The target is an oxidized purine nucleoside triphosphate hydrolase from Coemansia: MSQKYYTLIFPFSESEDKILLGRKKRGIGKGLWNGFGGKLERHESVAECAVRELHEECGLKANDLVYMGVLHMNCISGVGNTVIFVYRADTYVGEITESDEMYPQWFDVGSIPYNEMYEEAVLWWPILLDKERPQFTASFMFDGDKLVSHKLIDSKQGIIASEMHDILKGAQSEIDF

The starting design is a 77-residue minibinder: MKRERREREEDEEIIEIIKELIKEFKVIRKELSKLAKSGADTKELIQLAHLQFELYEALPDLIERRRERERERRERQ

Predicted starting complex, target first:
């Protein structure tokens, strides 16, 4: 079974402390808020995919991208695993436009609608929203659509998994992930 | 050699392996970030993302080995 590769990109308004999300209008995830993105196509880079999907889904064209991290979405069966490259955009041009697939809306970063998002979002979005923009690596293990475990590392805190904290007690202050 | 000396040497070896894996993880994170920002070489970016994940998955076994050794030490007291 082949691995699938996706992008997610989130426009931010730093001056207003807001993030742009889209509510899915049809298909899988209908009614949920998320960033913009889609499946990597054969003839493009990951960064090109992020820019293309943002423009297609909400009309914005990102000028510069900030790489935020990677999500590994794994199935316990080993089938249907996906990898998602995550970006933010702080500079962009164009007019925000509702598409057939997405209804875009600005949210205050202090008022994220987690109960209208995928279950795992609450676990990694605090890192996404951190103003120091730490890079992260996360993995989520699913049994069907049920989240059964996760791991998260970011470049700011150095220790995300509590078990690593215990092992590294003597060197903890000098170890940064 | 005595059991306690062997156990101490094994603990030190495990800690050093963990430190080396974390170093490699940071190196890969830095290179992955560089490729992701430039938009260059999608194949290498994907390979690094998988390698980074594989290094991260190695840590739980080492953590569990250290925890087991700590439990065994406490039970012998």
């Amino acid at each position: 079974m082949s691995q699938k590769y996706y992008t997610l990109i989130f426009p931010f308004s730093e001056s207003e402390d807001k993030i742009l999300l889209g509510r899915k209008k049809r298909g899988i995830g209908k009614g949920l808020w998320n960033g913009f993105g889609g499946k990597l196509e054969r003839h493009e880079s990951v960064a090109e995919c992020a820019v293309r999907e943002l423009h297609e889904e909400c009309g914005l064209k990102a000028n510069d991208l900030v790489y935020m991290g990677v999500l590994h979405m794994n199935c316990i069966s080993g089938v249907g695993n996906t990898v998602i490259f995550v970006y933010r955009a702080d500079t962009y041009v164009g007019e925000i436009t509702e598409s057939d697939e997405m209804y875009p809306q600005w949210f205050d970063v202090g008022s994220i609608p987690y109960n209208e998002m995928y279950e795992e979002a609450v676990l990694w979005w605090p890192i996404l929203l951190d103003k120091e923009r730490p890079q992260f690596t996360a993995s989520f293990m699913f049994d069907g659509d049920k989240l059964v475990s996760h791991k998260l590392i970011d470049s700011k805190q150095g220790i995300i998994a509590s078990e690593m904290h215990d092992i590294l007690k003597g060197a903890q202050s000098e170890i940064d992930f | 050699m005595k059991r306690e000396r062997r156990e101490r040497e094994e603990d030190e070896e495990i800690i050093e392996i963990i430190k080396e894996l974390i170093k490699e993880f940071k190196v890969i994170r830095k290179e992955l970030s560089k490729l992701a920002k430039s938009g260059a070489d999608t194949k290498e970016l994907i390979q690094l993302a998988h390698l980074q994940f594989e290094l991260y998955e190695a840590l739980p076994d080492l953590i569990e080995r250290r925890r087991e050794r700590e439990r065994e030490r406490r039970e012998r007291q």

The binder lays two helices across target strands bearing Tyr5, Tyr67, His72, Phe85, Tyr87, Thr137 and Lys151, and also meets the target's C-terminal region, from Glu163 to Phe177. All structures and binding effects here are computed estimates that only experiments could confirm. Changed residues are always the binder's, and the residues they contact are the target's.

Trial 1. His50 rests against Gln3 and hydrogen-bonds to Tyr5, while Ile63 touches Met164 and Ile167. Do p.His50Ser and p.Ile63Leu make the predicted association less stable?

Result: Yes, far less stable, and the starting design remains the running best. The variant cannot be placed reliably on the target. Serine may be too short to reach Tyr5, though the two changes are not separated here.

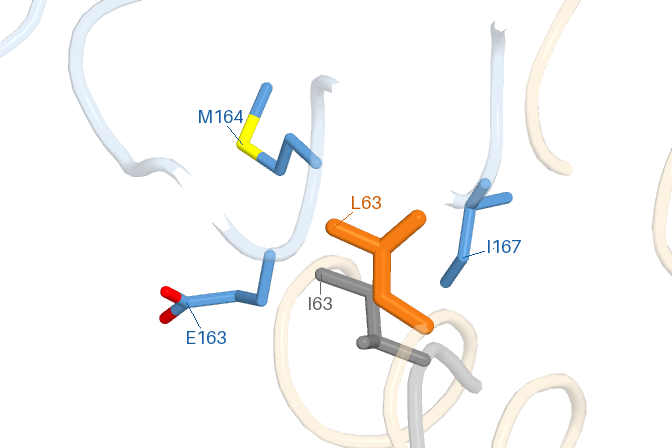
The p.Ile63Leu change, laid onto the earlier design's pose near target Glu163, Met164 and Ile167, with the old side chain gray, the new one orange and target residues blue. Only one of the repeated predictions is pictured each time, with dashes for its possible hydrogen bonds; the discussion ignores those that don't recur across predictions.

Trial 2. Lys26 lies against Asp176 and Phe177 and hydrogen-bonds to the Asp176 backbone. How does p.Lys26Ser change predicted binding?

Result: It leaves binding about as is and is not kept. Ser26 makes no lasting contact, while binder Arg29 gains a hydrogen bond to Gln135. The lysine's contacts seem dispensable.

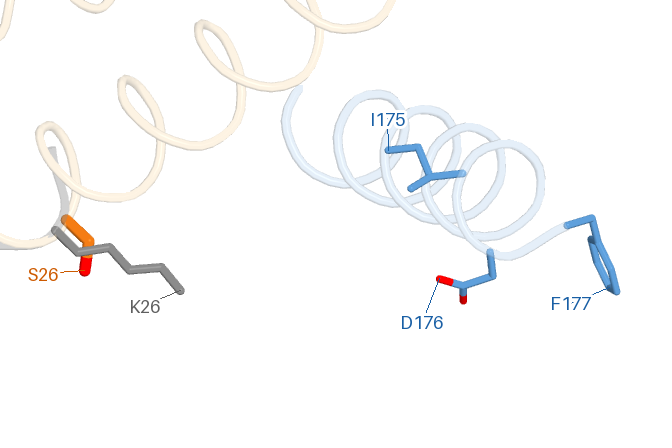
The p.Lys26Ser change near target Ile175, Asp176 and Phe177.

Trial 3. Phe53 sits against His72 and Ser139, and Ile63 against Met164 and Ile167. Are p.Phe53Tyr and p.Ile63Leu expected to improve or spoil binding?

Result: They seem to do neither, and both are dropped. Tyr53 keeps the ring's contacts and adds a hydrogen bond to Asn74, while Leu63 meets Ile167 and Leu168. Leucine's acceptance here points toward Ser50 as the trouble in trial 1.

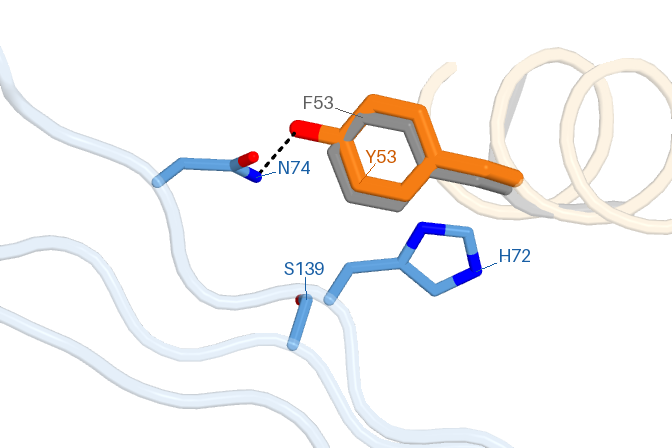
The p.Phe53Tyr change near target His72, Asn74 and Ser139.

Trial 4. Ile22 contacts Ile175 and Phe177, and Ala49 contacts Phe85. Do p.Ile22Thr and p.Ala49Leu make the modelled association less stable?

Result: Yes, much less stable, so neither is kept. No dependable binding arrangement emerges. Threonine brings polarity to a hydrophobic contact and leucine may crowd Phe85, so either could be responsible.

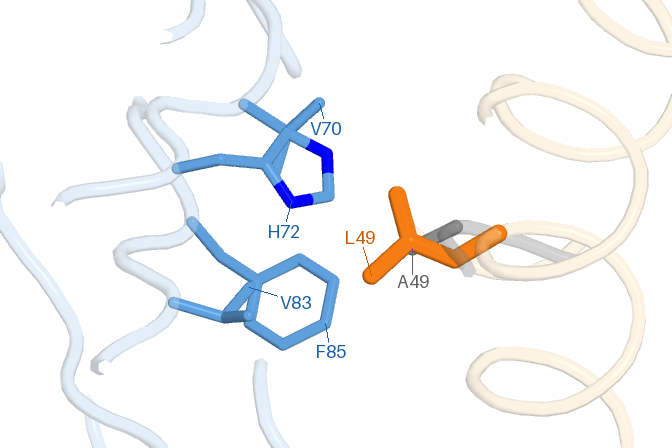
The p.Ala49Leu change near target Val70, His72, Val83 and Phe85.

Trial 5. Ala36 nestles against Tyr67 and Tyr87, with a backbone hydrogen bond to Tyr87, while Lys37 only grazes Tyr67. What do p.Ala36Met and p.Lys37Met do to predicted binding?

Result: They erode it and are discarded. Met36 retains alanine's contacts and reaches Phe85, while Met37 brushes Leu65 and Tyr67. The added contacts do not explain the loss, though extra bulk may strain the fit.

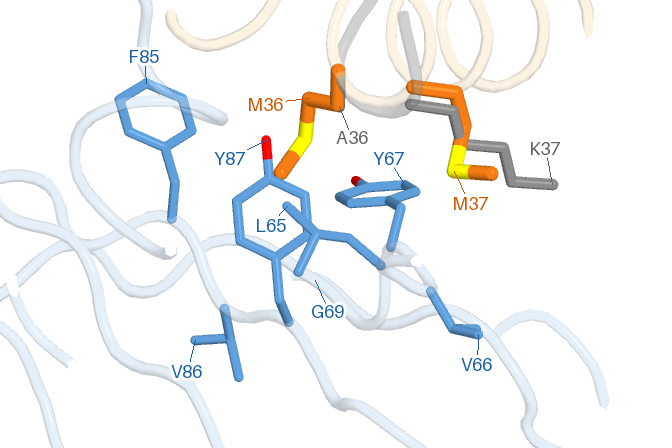
The p.Ala36Met and p.Lys37Met changes near target Leu65, Tyr67, Phe85 and Tyr87.

Trial 6. Leu45 presses against Val46 and Phe85. Does p.Leu45His tend to improve or spoil computed binding?

Result: It spoils it badly, so leucine stays. The binder's position becomes uncertain, probably because a polar imidazole ring is a poor partner for this hydrophobic patch.

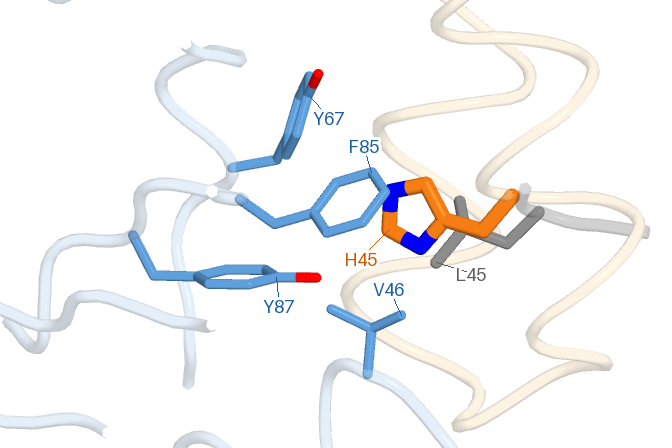
The p.Leu45His change near target Val46, Tyr67, Phe85 and Tyr87.

Trial 7. Ala36 sits against the rings of Tyr67 and Tyr87. Does p.Ala36Ile make the predicted association less stable?

Result: Yes, far less stable, and alanine stays. No reliable placement is found. Isoleucine branches close to the backbone and may not fit by the tyrosines, where flexible methionine could at least bend aside.

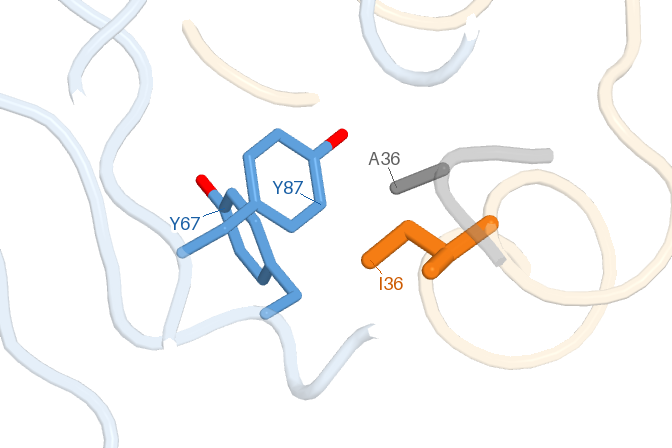
The p.Ala36Ile change near target Tyr67 and Tyr87.

Trial 8. Gln52 touches and hydrogen-bonds to Thr137. How does p.Gln52Arg change modelled binding?

Result: It erodes binding severely and is dropped. The complex has no well-defined arrangement. Arginine's length, positive charge or both may be hard to accommodate beside Thr137.

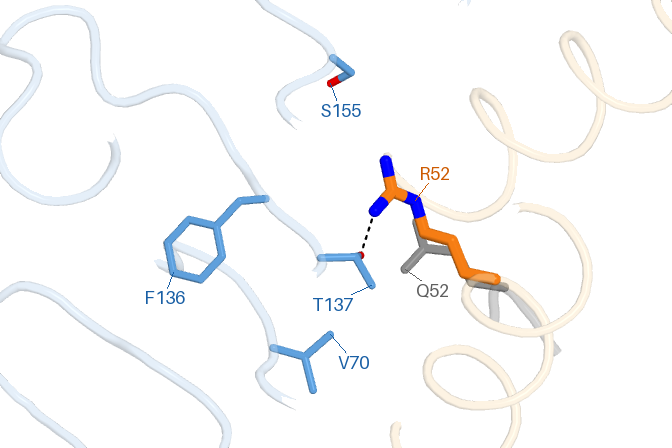
The p.Gln52Arg change near target Val70, Phe136, Thr137 and Ser155.

Trial 9. Ala49 touches Phe85, and Arg67 lies against Glu163. Are p.Ala49Ser and p.Arg67His predicted to improve or spoil binding?

Result: They tend to spoil it, and neither is kept. The binder cannot be positioned with confidence. A hydroxyl may be unwelcome against Phe85, but the histidine could also contribute.

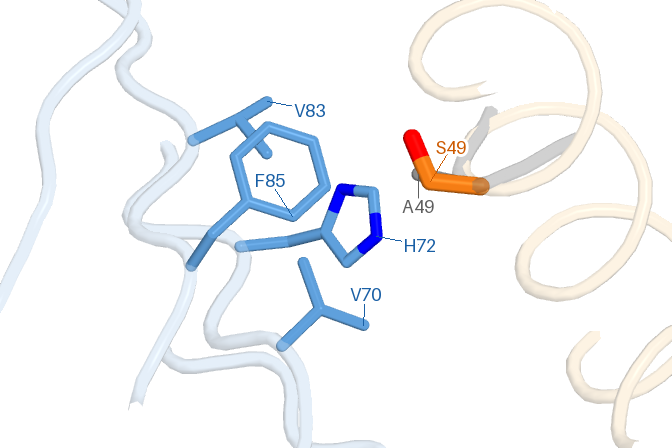
The p.Ala49Ser change near target Val70, His72, Val83 and Phe85.

Trial 10. Arg67 contacts the acidic Glu163. Does p.Arg67Phe make the computed association less stable?

Result: No, stability is about the same, and the starting design is still the running best. Phe67 meets Ile167 instead, and binder Tyr56 gains a hydrogen bond to the Leu152 backbone. Arginine appears inessential, which casts suspicion on Ser49 in trial 9.

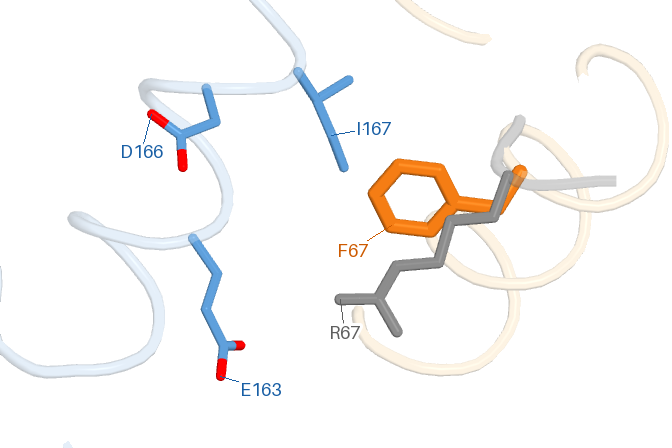
The p.Arg67Phe change near target Glu163, Asp166 and Ile167.

Trial 11. Thr42 only skims Leu40, Glu44, Ser45 and Val46. What does p.Thr42Ala do to predicted binding?

Result: It boosts binding, and this variant becomes the running best. Ala42 skims the same residues, so contacts do not explain the gain. Alanine favors helices more than threonine does and may steady the binder's second helix.

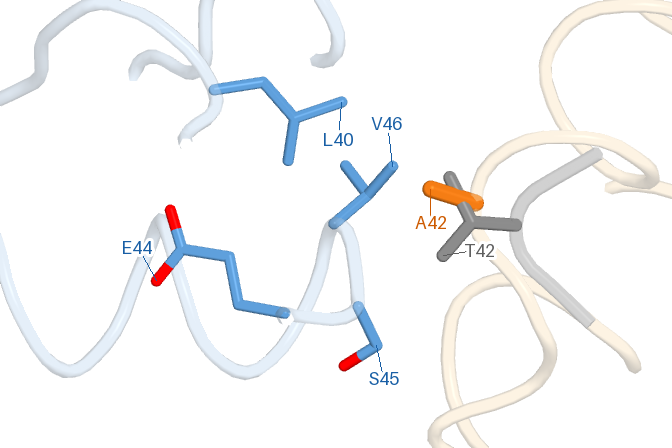
The p.Thr42Ala change near target Leu40, Glu44, Ser45 and Val46.

Trial 12. In the running best, Gln52 hydrogen-bonds to Thr137, and Tyr56 contacts Lys151, Ile153 and Ile160. Do p.Gln52Glu and p.Tyr56Leu tend to improve or spoil modelled binding?

Result: They tend to improve it, and both join Ala42 in the running best. Glu52 preserves the hydrogen bond, while Leu56 keeps Lys151 and Ile153 and trades Ile160 for Thr137. Leucine may fit the strands more snugly, and glutamate, unlike arginine, matches glutamine's size, but neither can be credited alone.

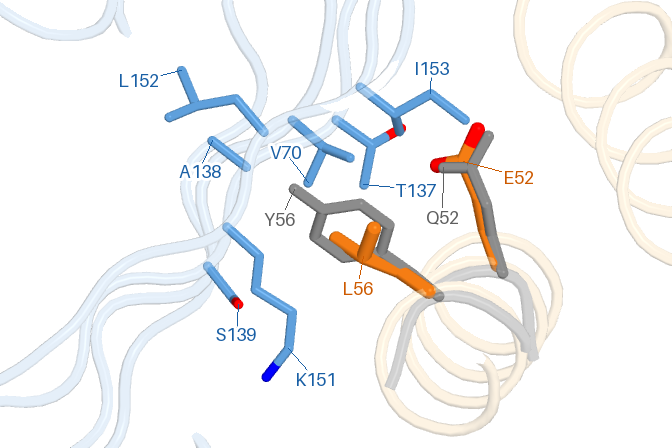
The p.Tyr56Leu and p.Gln52Glu changes near target Thr137, Lys151 and Ile153.

Trial 13. Ile15 now touches Ala171. Does p.Ile15Ala make the predicted association less stable?

Result: No, stability is about the same, and isoleucine stays. Ala15 has no persistent partner, and nearby binder residues lose contact with Ile167 and Leu168. This edge of the interface probably contributes little.

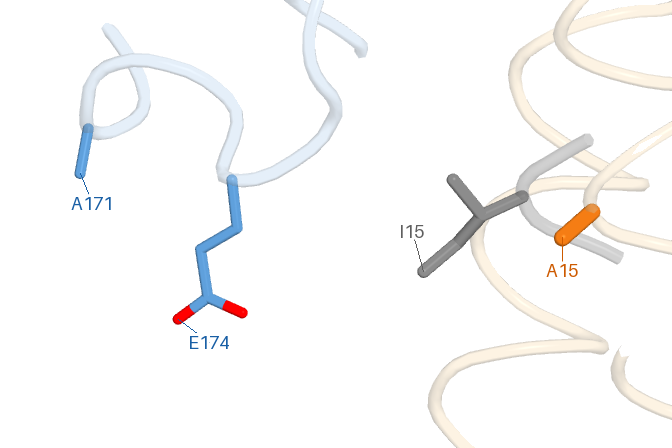
The p.Ile15Ala change near target Ala171 and Glu174.

Trial 14. Ile63 rests against His165 in the running best. How does p.Ile63Val change computed binding?

Result: It leaves binding about as is and is not adopted. Val63 keeps His165 and adds Ile167, suggesting a loose fit that accepts a smaller hydrophobic side chain.

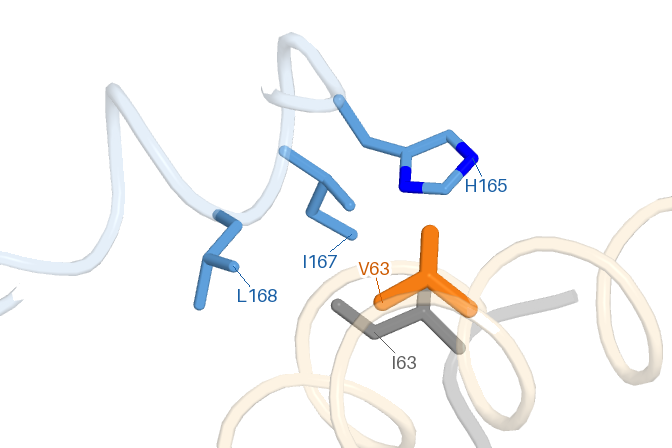
The p.Ile63Val change near target His165, Ile167 and Leu168.

Trial 15. Pro60, within the second helix, touches Lys151. Is p.Pro60Tyr expected to improve or spoil binding?

Result: It tends to improve it, and Tyr60 enters the running best. Tyrosine keeps the Lys151 contact and adds a hydrogen bond to the Leu152 backbone. That bond may help, as may removing a proline, which interrupts a helix's own hydrogen bonding.

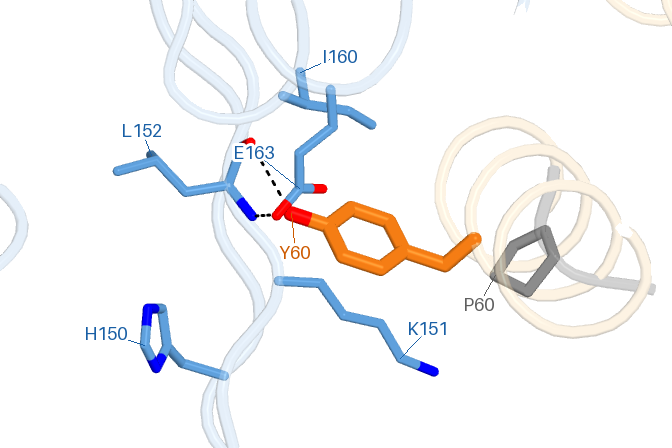
The p.Pro60Tyr change near target His150, Lys151 and Leu152.

Trial 16. Ile15 now contacts Ile167 and Leu168, while Phe53 contacts His72 and Ser139. Do p.Ile15Val and p.Phe53Tyr make the modelled association less stable?

Result: No, stability is about the same, and neither is kept. Val15 just brushes Ile167 and Ala171, and Tyr53 again adds a hydrogen bond to Asn74. That bond may merely replace one made with water.

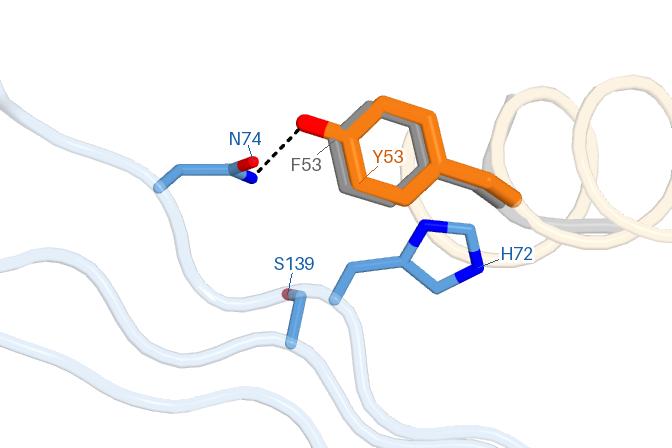
The p.Phe53Tyr change near target His72, Asn74 and Ser139.

Trial 17. Ile63 now lies against Met164. What does p.Ile63Leu alone do to predicted binding?

Result: It leaves binding essentially as is, so isoleucine stays. Leu63 touches Ile159 as well as Met164. This position seems indifferent among the branched hydrophobic residues tried.

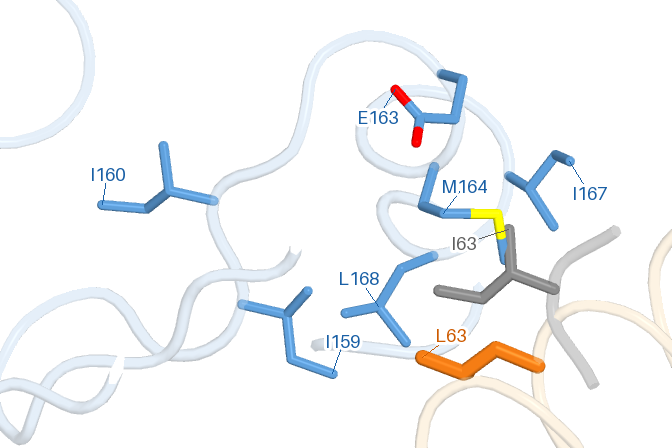
The p.Ile63Leu change near target Ile159, Met164 and Ile167.

Trial 18. Glu12 has no regular target partner, while Glu57 forms a salt bridge with Lys151. Do p.Glu12Arg and p.Glu57Gln tend to improve or spoil computed binding?

Result: They seem to do neither, and the running best stands. Arg12 also finds no partner, and Gln57 hydrogen-bonds to Lys151. A neutral polar contact can apparently stand in for the salt bridge.

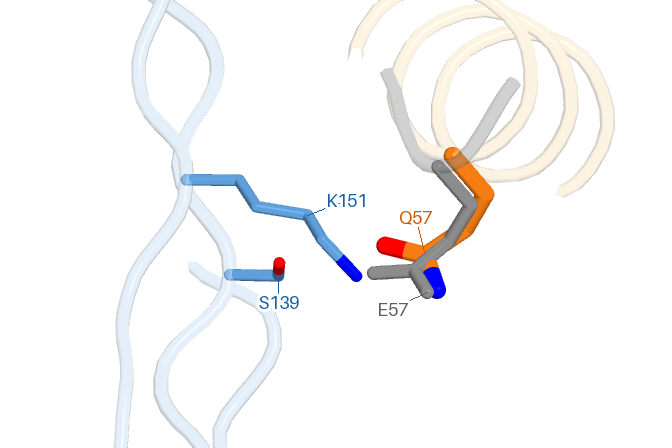
The p.Glu57Gln change near target Ser139 and Lys151.

The best design overall carries p.Thr42Ala, p.Gln52Glu, p.Tyr56Leu and p.Pro60Tyr, and is predicted to bind far better than the start, with a confidently modelled interface: MKRERREREEDEEIIEIIKELIKEFKVIRKELSKLAKSGADAKELIQLAHLEFELLEALYDLIERRRERERERRERQ

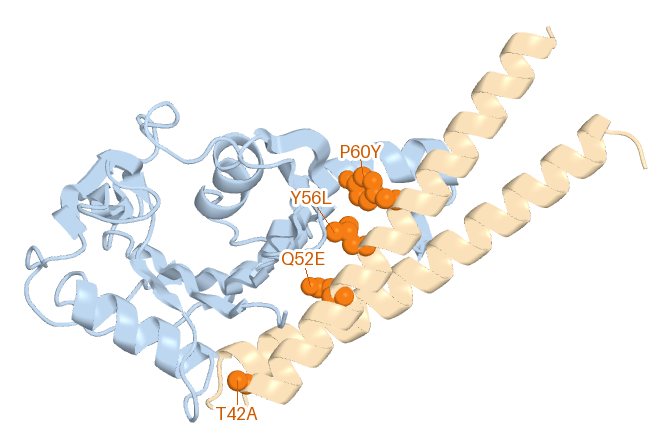
The final complex, with the target pale blue, the binder pale orange and side chains that differ from the start as orange spheres.

The predictions favor a close fit on the target's strands, with hydrophobic Leu45 against target Val46 and Phe85, and small Ala36 against target Tyr67 and Tyr87. They disfavor histidine at binder position 45 and bulk at 36. Binder Ala49, His50 and Ile22 are also worth preserving, although the evidence comes only from paired changes.

Along the second helix, the predictions favor alanine at 42, a medium-sized hydrogen-bonding residue rather than arginine at 52, and tyrosine over proline at 60, beside target Lys151 and Leu152. Leucine at 56 is favored in combination with Glu52, and either phenylalanine or tyrosine serves at 53.

Binder positions 15, 26, 63 and 67, which face the target's C-terminal region, tolerate several substitutions without predicted gain, and the charge at 57 appears optional. Extra contacts alone are no guarantee of better predicted binding: this target seems to reward side chains whose size and polarity match its strands.